The starting design is a 74-residue minibinder, modelled against a GerMN domain-containing protein from an unclassified Chloroflexota bacterium.

Target sequence: MPATPSSPSSGQTVKIFLVAISDNGVSGKKFGCDDSLVAVDVSVTPTVAVLRTALNELLSIKSDYYGQSGLYNALYQSNLEIDNLGLKNGLASIYLKGNLVLGGICDNPRVEEQLRATALQFSTVSEVEIFINGKPLAEVLSERG

Starting design: QYILTFEQLDKRALNNLAKLLEFKAKGMKSEDDRAEFKRVKKNLKHVSRILKERAKQMGLPEKAAMFEGFIKFQ

The two are predicted to dock like this:
């Protein structure tokens, strides 16, 4: 009886960006409250919609730590979905709907950088704007929620 | 892409400990300070659990004991 072959590996990867808390730049780009921003490769079903897919992978993580990586996801308590997504002349316009739920103030740069870097990984994206329920993310963050 | 090494995680644990001690030395007067202290402490415990298991696997019992101490940090 012939062995059934394993599914061929035709994986595509996208990056999501997570946080090494108080890592002081050891594991990645230093930002915010002395954290490091760290790229993680995620295997995905092959797609041409790479920006939408990467953002959805990030938004789907509902635990504060990602596996055994030691990396924090500031979005873990938030319930956000892509409402609309545009890419025009290098500008990615990301419209999210739902609830943004943050811990302390240091989560502000964490959320912003996780979303921005996840979008900026693609060579077709040179600039990012993000909206929560129609309001610019920067404004949402400055109001302290 | 990143496979975080024992060395990288070890440095992160030490940086987290230093940050917690800095909070204690300066005091935590705002709710934002207390929230970040709590998050960094949870992070130290999480990373230290990973490091303790890897130290055991590498035959480094003194390191494993050190990370057990970090897990119990008050």

The binder lays two helices and its N-terminal loop across a surface made mostly of target loops. The first helix follows the target's Ala20 to Ser27, while the second runs from the target's Ile105 past Ile21 and Tyr72 to Tyr65 and Gln68. All structures and outcomes here come from prediction, and none from experiment. Each round makes replacements in the best binder so far, called the parent.

What happens if we change alanine 35 to glycine and isoleucine 50 to threonine? Ala35 grazes the target's Gly104, and Ile50 rests on its Gln68. Computed binding goes down, so the parent stays. Thr50 hydrogen-bonds to the Gln68 backbone, but Gly35 has no lasting contact. Glycine's flexibility may loosen the helix.

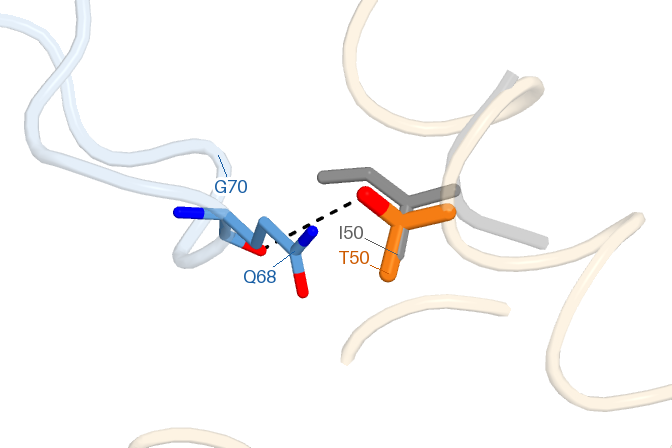
Isoleucine 50 to threonine near target Gln68 and Gly70, with the old side chain gray, the new one orange and target residues blue. Only one of the repeated predictions is pictured each time, with dashes for its possible hydrogen bonds; the discussion ignores those that don't recur across predictions.

Suppose isoleucine 50 to threonine comes instead with aspartate 32 to methionine, where Asp32 touches the target's Ile105? Predicted affinity holds level, and neither is kept. Met32 meets the target's Ile105 and Arg144 and makes a backbone hydrogen bond to Ile105, while Thr50 loses steady contact. Threonine seems tolerable here, casting suspicion on the earlier glycine.

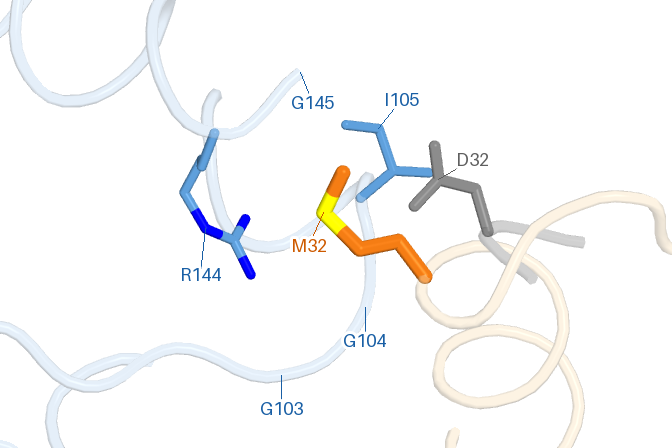
Aspartate 32 to methionine near target Ile105 and Arg144.

How about arginine 39 to phenylalanine, with isoleucine 50 to alanine? Besides Ile50's contact with Gln68, consider Arg39: it lies against the target's Ile21 and Tyr72, pairs with Asp64 and hydrogen-bonds to Tyr65 and Tyr76. The design is far inferior by the score and is dropped. It cannot be placed reliably on the target, so contacts offer no explanation. A rigid ring may fit poorly where a flexible chain lay.

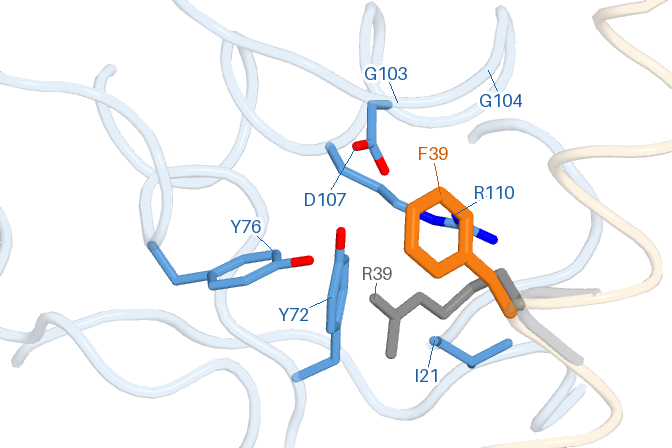
Arginine 39 to phenylalanine near target Ile21, Tyr72 and Tyr76.

What follows from glutamine 1 to glutamate and asparagine 16 to glutamate? Gln1 brushes the target's Asp41, and Asn16 hydrogen-bonds to its Ile21 backbone. The pair is predicted to be harmless, without displacing the parent. Glu1 makes no regular contact, and Glu16 only skims Ile21 and Ser22. New contacts from the binder's Ile3 and Lys19 may offset the lost bond.

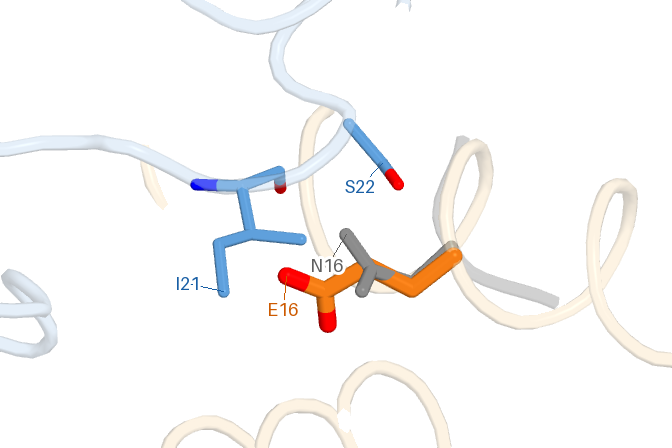
Asparagine 16 to glutamate near target Ile21 and Ser22.

And arginine 39 to methionine, with valine 47 to serine? Arg39 has the nonpolar and polar partners just described, while Val47 hardly reaches the target's Gly70. This is predicted to improve binding and becomes the parent. Met39 keeps Ile21 and Tyr72 without the polar bonds, Ser47 has no steady partner, and the binder's Ile3 settles against the target's Val40, Tyr66 and Ser69. Nonpolar contact may be what matters at 39, though either replacement could supply the gain.

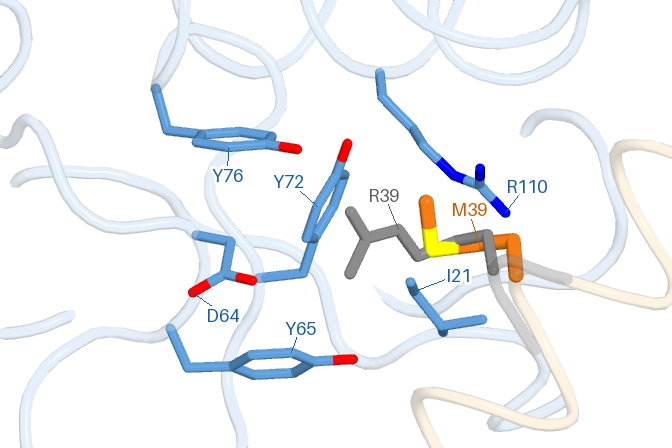
Arginine 39 to methionine near target Ile21, Asp64 and Tyr72.

What do histidine 46 to tyrosine and isoleucine 50 to valine do? The old residues lean on the target's Tyr65 and Gln68, respectively. Predicted affinity falls, and both are discarded. Tyr46 keeps Tyr65, adds Gly70 and hydrogen-bonds to the Gly67 backbone, while Val50 lets go of Gln68. The larger ring may sit awkwardly against this loop, but the contacts do not settle the cause.

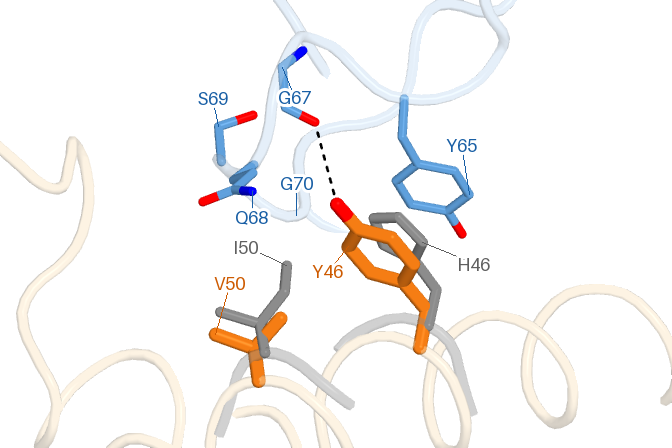
Histidine 46 to tyrosine and isoleucine 50 to valine near target Tyr65, Gly67 and Gln68.

Where do arginine 12 to methionine and asparagine 43 to serine take us? Arg12 lies along the target's Ala20 and Asp23 and hydrogen-bonds to its Gly70 backbone. Asn43 touches the target's Ile21 and Tyr65, hydrogen-bonding to the latter. Computed binding goes up, and both enter the parent. Met12 retains Ala20 and Asp23, Ser43 retains Ile21 and bonds to Tyr65 through its own backbone, and the binder's His46 reaches Gly70. Burying less charge at 12 or less bulk at 43 could let the helices sit more comfortably.

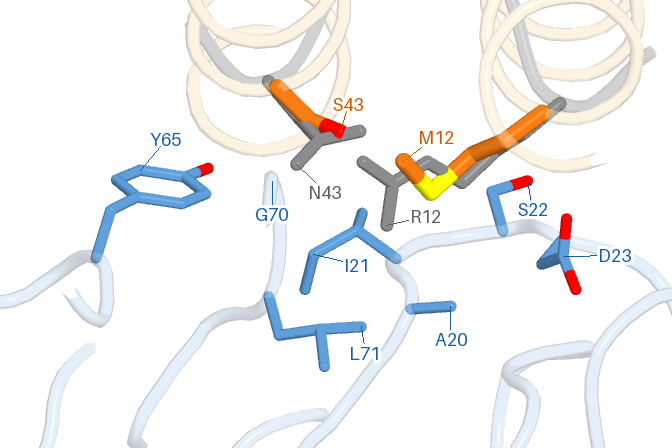
Arginine 12 to methionine and asparagine 43 to serine near target Ala20, Ile21, Asp23 and Tyr65.

Now what of serine 43 to tryptophan and histidine 46 to phenylalanine? Ser43 sits by the target's Ile21 and Tyr65, and His46 by its Tyr65 and Gly70. They are predicted to impair binding severely, so the parent stands. Trp43 touches Ile21, Asp64, Tyr65 and Gly70 through Tyr72, while Phe46 keeps only Tyr65. Such broad contact may reflect crowding in a space suited to a small residue.

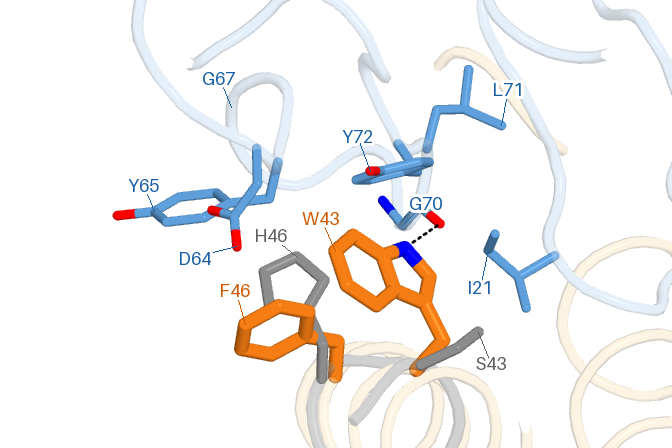
Serine 43 to tryptophan and histidine 46 to phenylalanine near target Ile21, Tyr65 and Tyr72.

How does the design respond to glutamine 8 to leucine and aspartate 32 to glutamate? Gln8 skims the target's Asp23 and Ser27, and Asp32 meets its Ile105. Computed binding is about the same, and the parent is retained. Leu8 only brushes Val26 and Ser27, and Glu32 still meets Ile105, so both positions appear permissive.

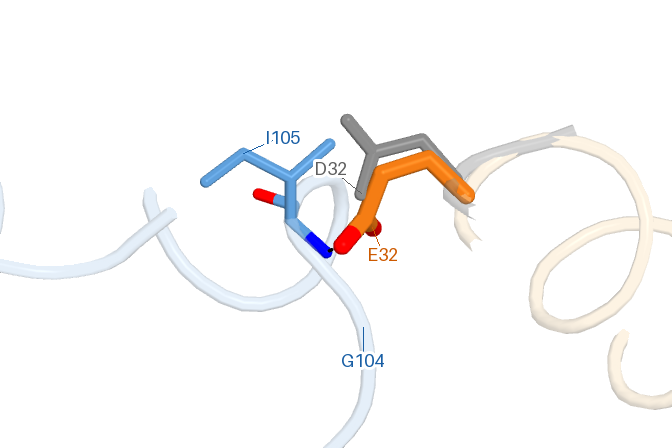
Aspartate 32 to glutamate near target Gly104 and Ile105.

What would asparagine 15 to leucine and methionine 39 to leucine bring? Asn15 hydrogen-bonds to the target's Asp23 backbone, and Met39 covers its Ile21 and Tyr72. The score shows a tie, leaving the parent in place. Leu15 trades the bond for simple contact with Asp23. Leu39 covers the same nonpolar patch, which probably lets it stand in for methionine.

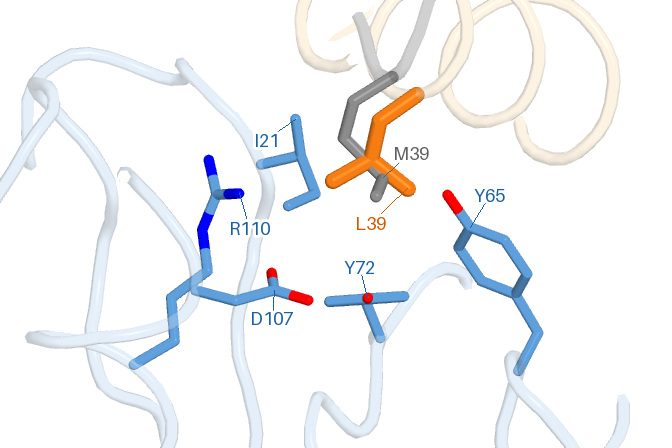
Methionine 39 to leucine near target Ile21 and Tyr72.

Consider leucine 4 to lysine and isoleucine 50 to glutamate, where the old residues rest on the target's Leu71 and Gln68: what do you expect? Predicted affinity falls sharply, and neither is adopted. Lys4 still touches Leu71 and hydrogen-bonds to the target's Ser27, but neighbouring Ile3 loses its hold, and Glu50 scarcely reaches Gln68. Charge at either formerly hydrophobic position could be responsible.

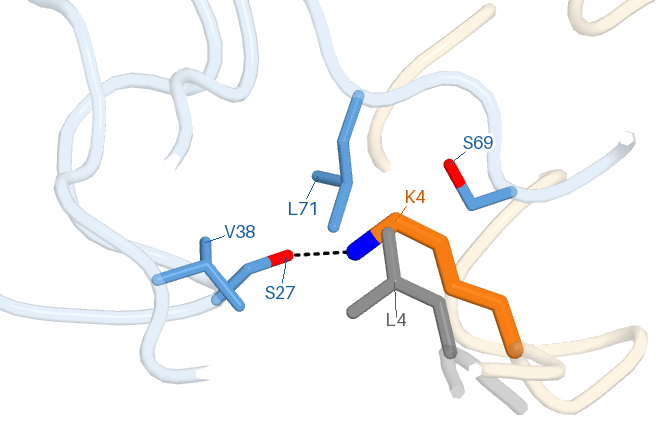
Leucine 4 to lysine near target Ser27 and Leu71.

What about leucine 9 to methionine, with isoleucine 50 to valine? Leu9 grazes the target's Ser69 and Gly70, and Ile50 meets Gln68. Predicted binding is essentially unchanged, as is the parent. Met9 rests on Ser69, and this time Val50 keeps Gln68. Valine's acceptability here suggests that Tyr46 caused the earlier setback, although the parent differed.

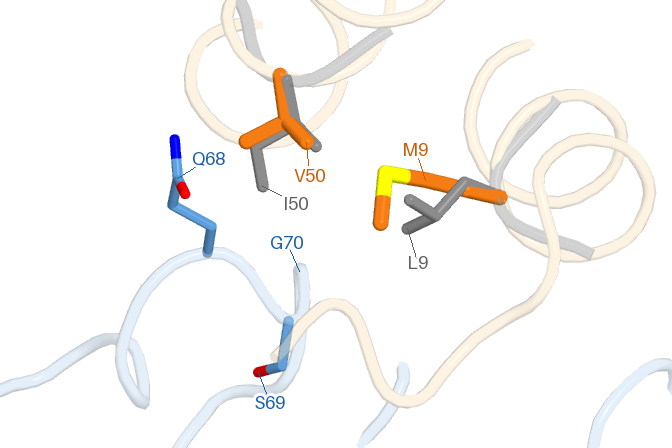
Leucine 9 to methionine and isoleucine 50 to valine near target Gln68, Ser69 and Gly70.

How do leucine 4 to aspartate and methionine 39 to lysine fare? Leu4 contacts the target's Leu71, and Met39 its Ile21 and Tyr72. The pair is predicted to be very harmful and is set aside. Lys39 keeps both partners, adding a hydrogen bond to Tyr72 and a salt bridge to the target's Asp107. Asp4, however, loses steady contact, and the binder's Ile3 slips from Tyr66 and Ser69. Again, a charge at 4 may unsettle the N-terminal loop.

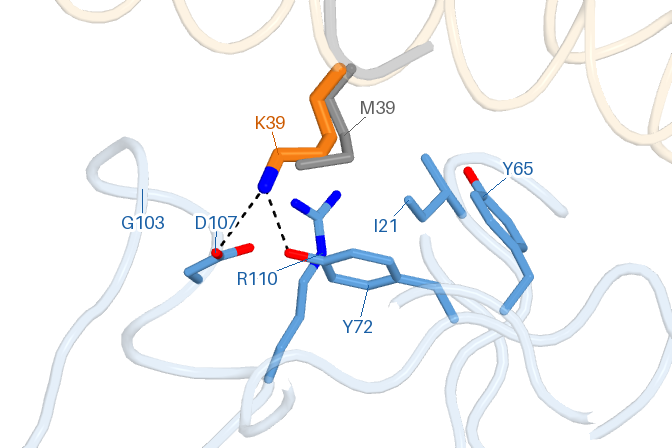
Methionine 39 to lysine near target Ile21, Tyr72 and Asp107.

What if we make glutamine 8 to threonine and serine 43 to isoleucine? Gln8 is marginal to the target's Asp23 and Ser27, while Ser43 engages its Ile21 and Tyr65. Computed binding goes down steeply, so we keep the parent. Thr8 behaves much like glutamine, but Ile43 abandons both partners for Tyr72, and the binder's Val40 and His46 lose contacts. Branched bulk at 43 probably displaces the helix.

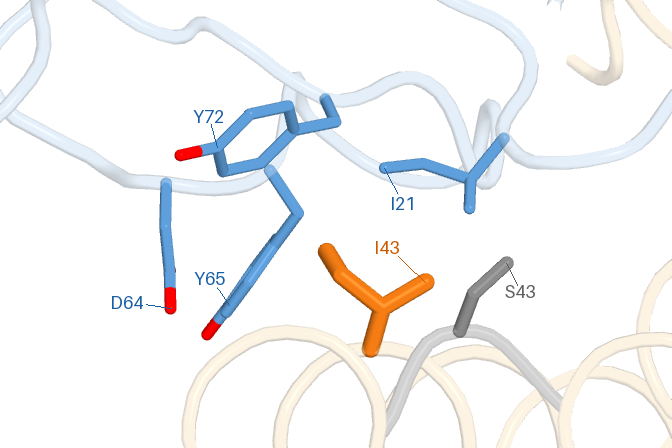
Serine 43 to isoleucine near target Ile21, Tyr65 and Tyr72.

And methionine 12 to arginine, alongside serine 43 to lysine? Met12 lies on the target's Ala20 and Asp23, and Ser43 beside its Ile21 and Tyr65. By the score this is greatly inferior, and it goes no further. No trustworthy arrangement of the complex emerges. Since earlier parents accommodated Arg12, the long, charged Lys43 is the likelier cause.

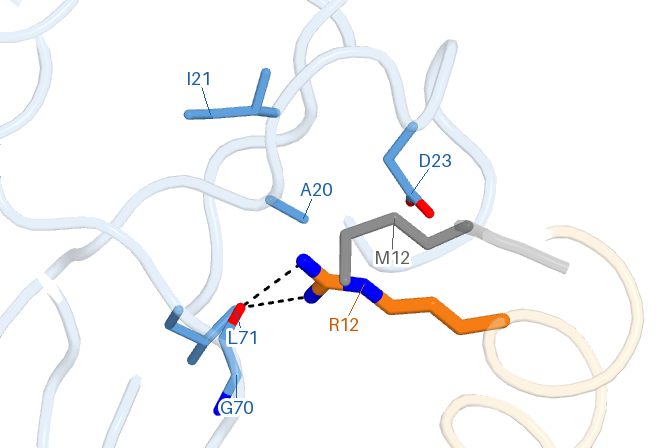
Methionine 12 to arginine near target Ala20, Asp23 and Gly70.

What comes of alanine 35 to valine and methionine 39 to arginine? Ala35 just reaches the target's Gly104, and Met39 spans its Ile21 and Tyr72. The combination is predicted to be harmless but earns no promotion. Val35 contacts Gly104 more firmly. Arg39 keeps the nonpolar partners, pairs with Asp64 and hydrogen-bonds to Tyr72 and Tyr76. Charge is thus acceptable at 39, and methionine may not explain the earlier gain by itself.

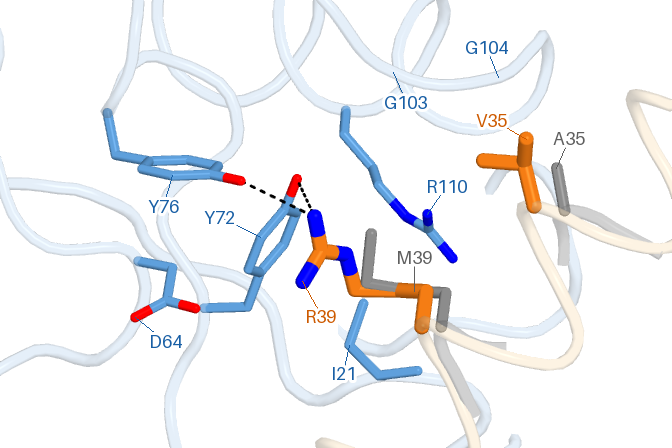
Methionine 39 to arginine and alanine 35 to valine near target Asp64, Tyr72 and Gly104.

What should we expect from methionine 12 to glutamate and aspartate 32 to methionine? Met12 touches the target's Ala20 and Asp23, and Asp32 its Ile105. Predicted affinity falls a long way, and the parent remains. Met32 keeps Ile105. Glu12 keeps its partners and hydrogen-bonds to the target's Ile21 backbone, but puts negative charge beside Asp23. With Met32 tolerated before, that repulsion is the probable cause.

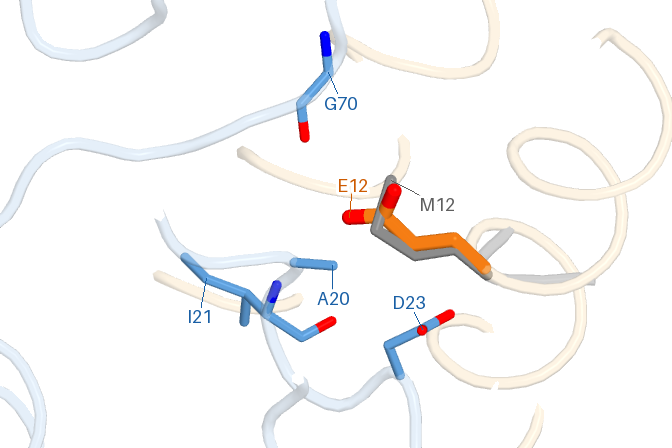
Methionine 12 to glutamate near target Ala20, Ile21 and Asp23.

How does methionine 12 to arginine do with asparagine 16 to glutamine? Met12 has Ala20 and Asp23 as partners, and Asn16 hydrogen-bonds to the target's Ile21 and Ser22 backbones. These replacements are predicted to impair binding and are not kept. Arg12 regains its bond to Gly70 but forms no salt bridge with Asp23, and Gln16 bonds only to Ile21. An unpaired charge or the lost Ser22 bond could account for the decline.

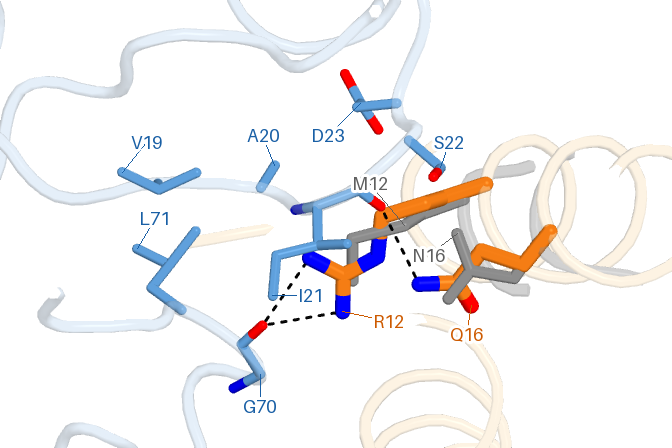
Methionine 12 to arginine and asparagine 16 to glutamine near target Ile21, Ser22, Asp23 and Gly70.

The best design is therefore the parent from round seven, carrying arginine 12 to methionine, arginine 39 to methionine, asparagine 43 to serine and valine 47 to serine. It is far superior to the start by the score, and its interface is modelled with confidence.

Final design: QYILTFEQLDKMALNNLAKLLEFKAKGMKSEDDRAEFKMVKKSLKHSSRILKERAKQMGLPEKAAMFEGFIKFQ

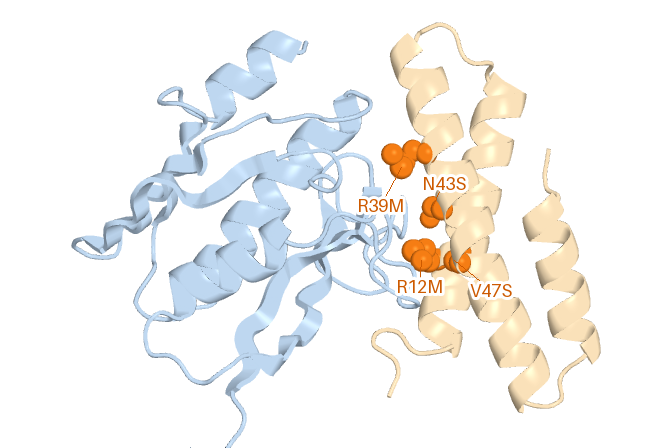
The final complex, with the target pale blue, the binder pale orange and side chains that differ from the start as orange spheres.

So what does this target want? Because replacements came in pairs, each preference is an inference. The predictions favor an uncharged, flexible methionine at binder position 12, against the target's Ala20 and Asp23, and a small serine at 43, beside Ile21 and Tyr65. Position 39 should cover the target's Ile21 and Tyr72, with methionine, leucine or arginine all serving. The binder's hydrophobic Ile3 and Leu4 hold its N-terminal loop in place, Asn15 and Asn16 bond to the target's backbone, Glu36 pairs with the target's Arg110, and His46 and Ile50 meet Tyr65 and Gln68. Binder positions 8 and 32 appear forgiving.

The predictions argue against bulk at 43, an acid at 12, charge at 4 and, less certainly, glycine at 35, phenylalanine or lysine at 39, larger rings at 46, and alanine or glutamate at 50. Overall, they favor side chains that fit closely against these loops over ones that merely add contacts.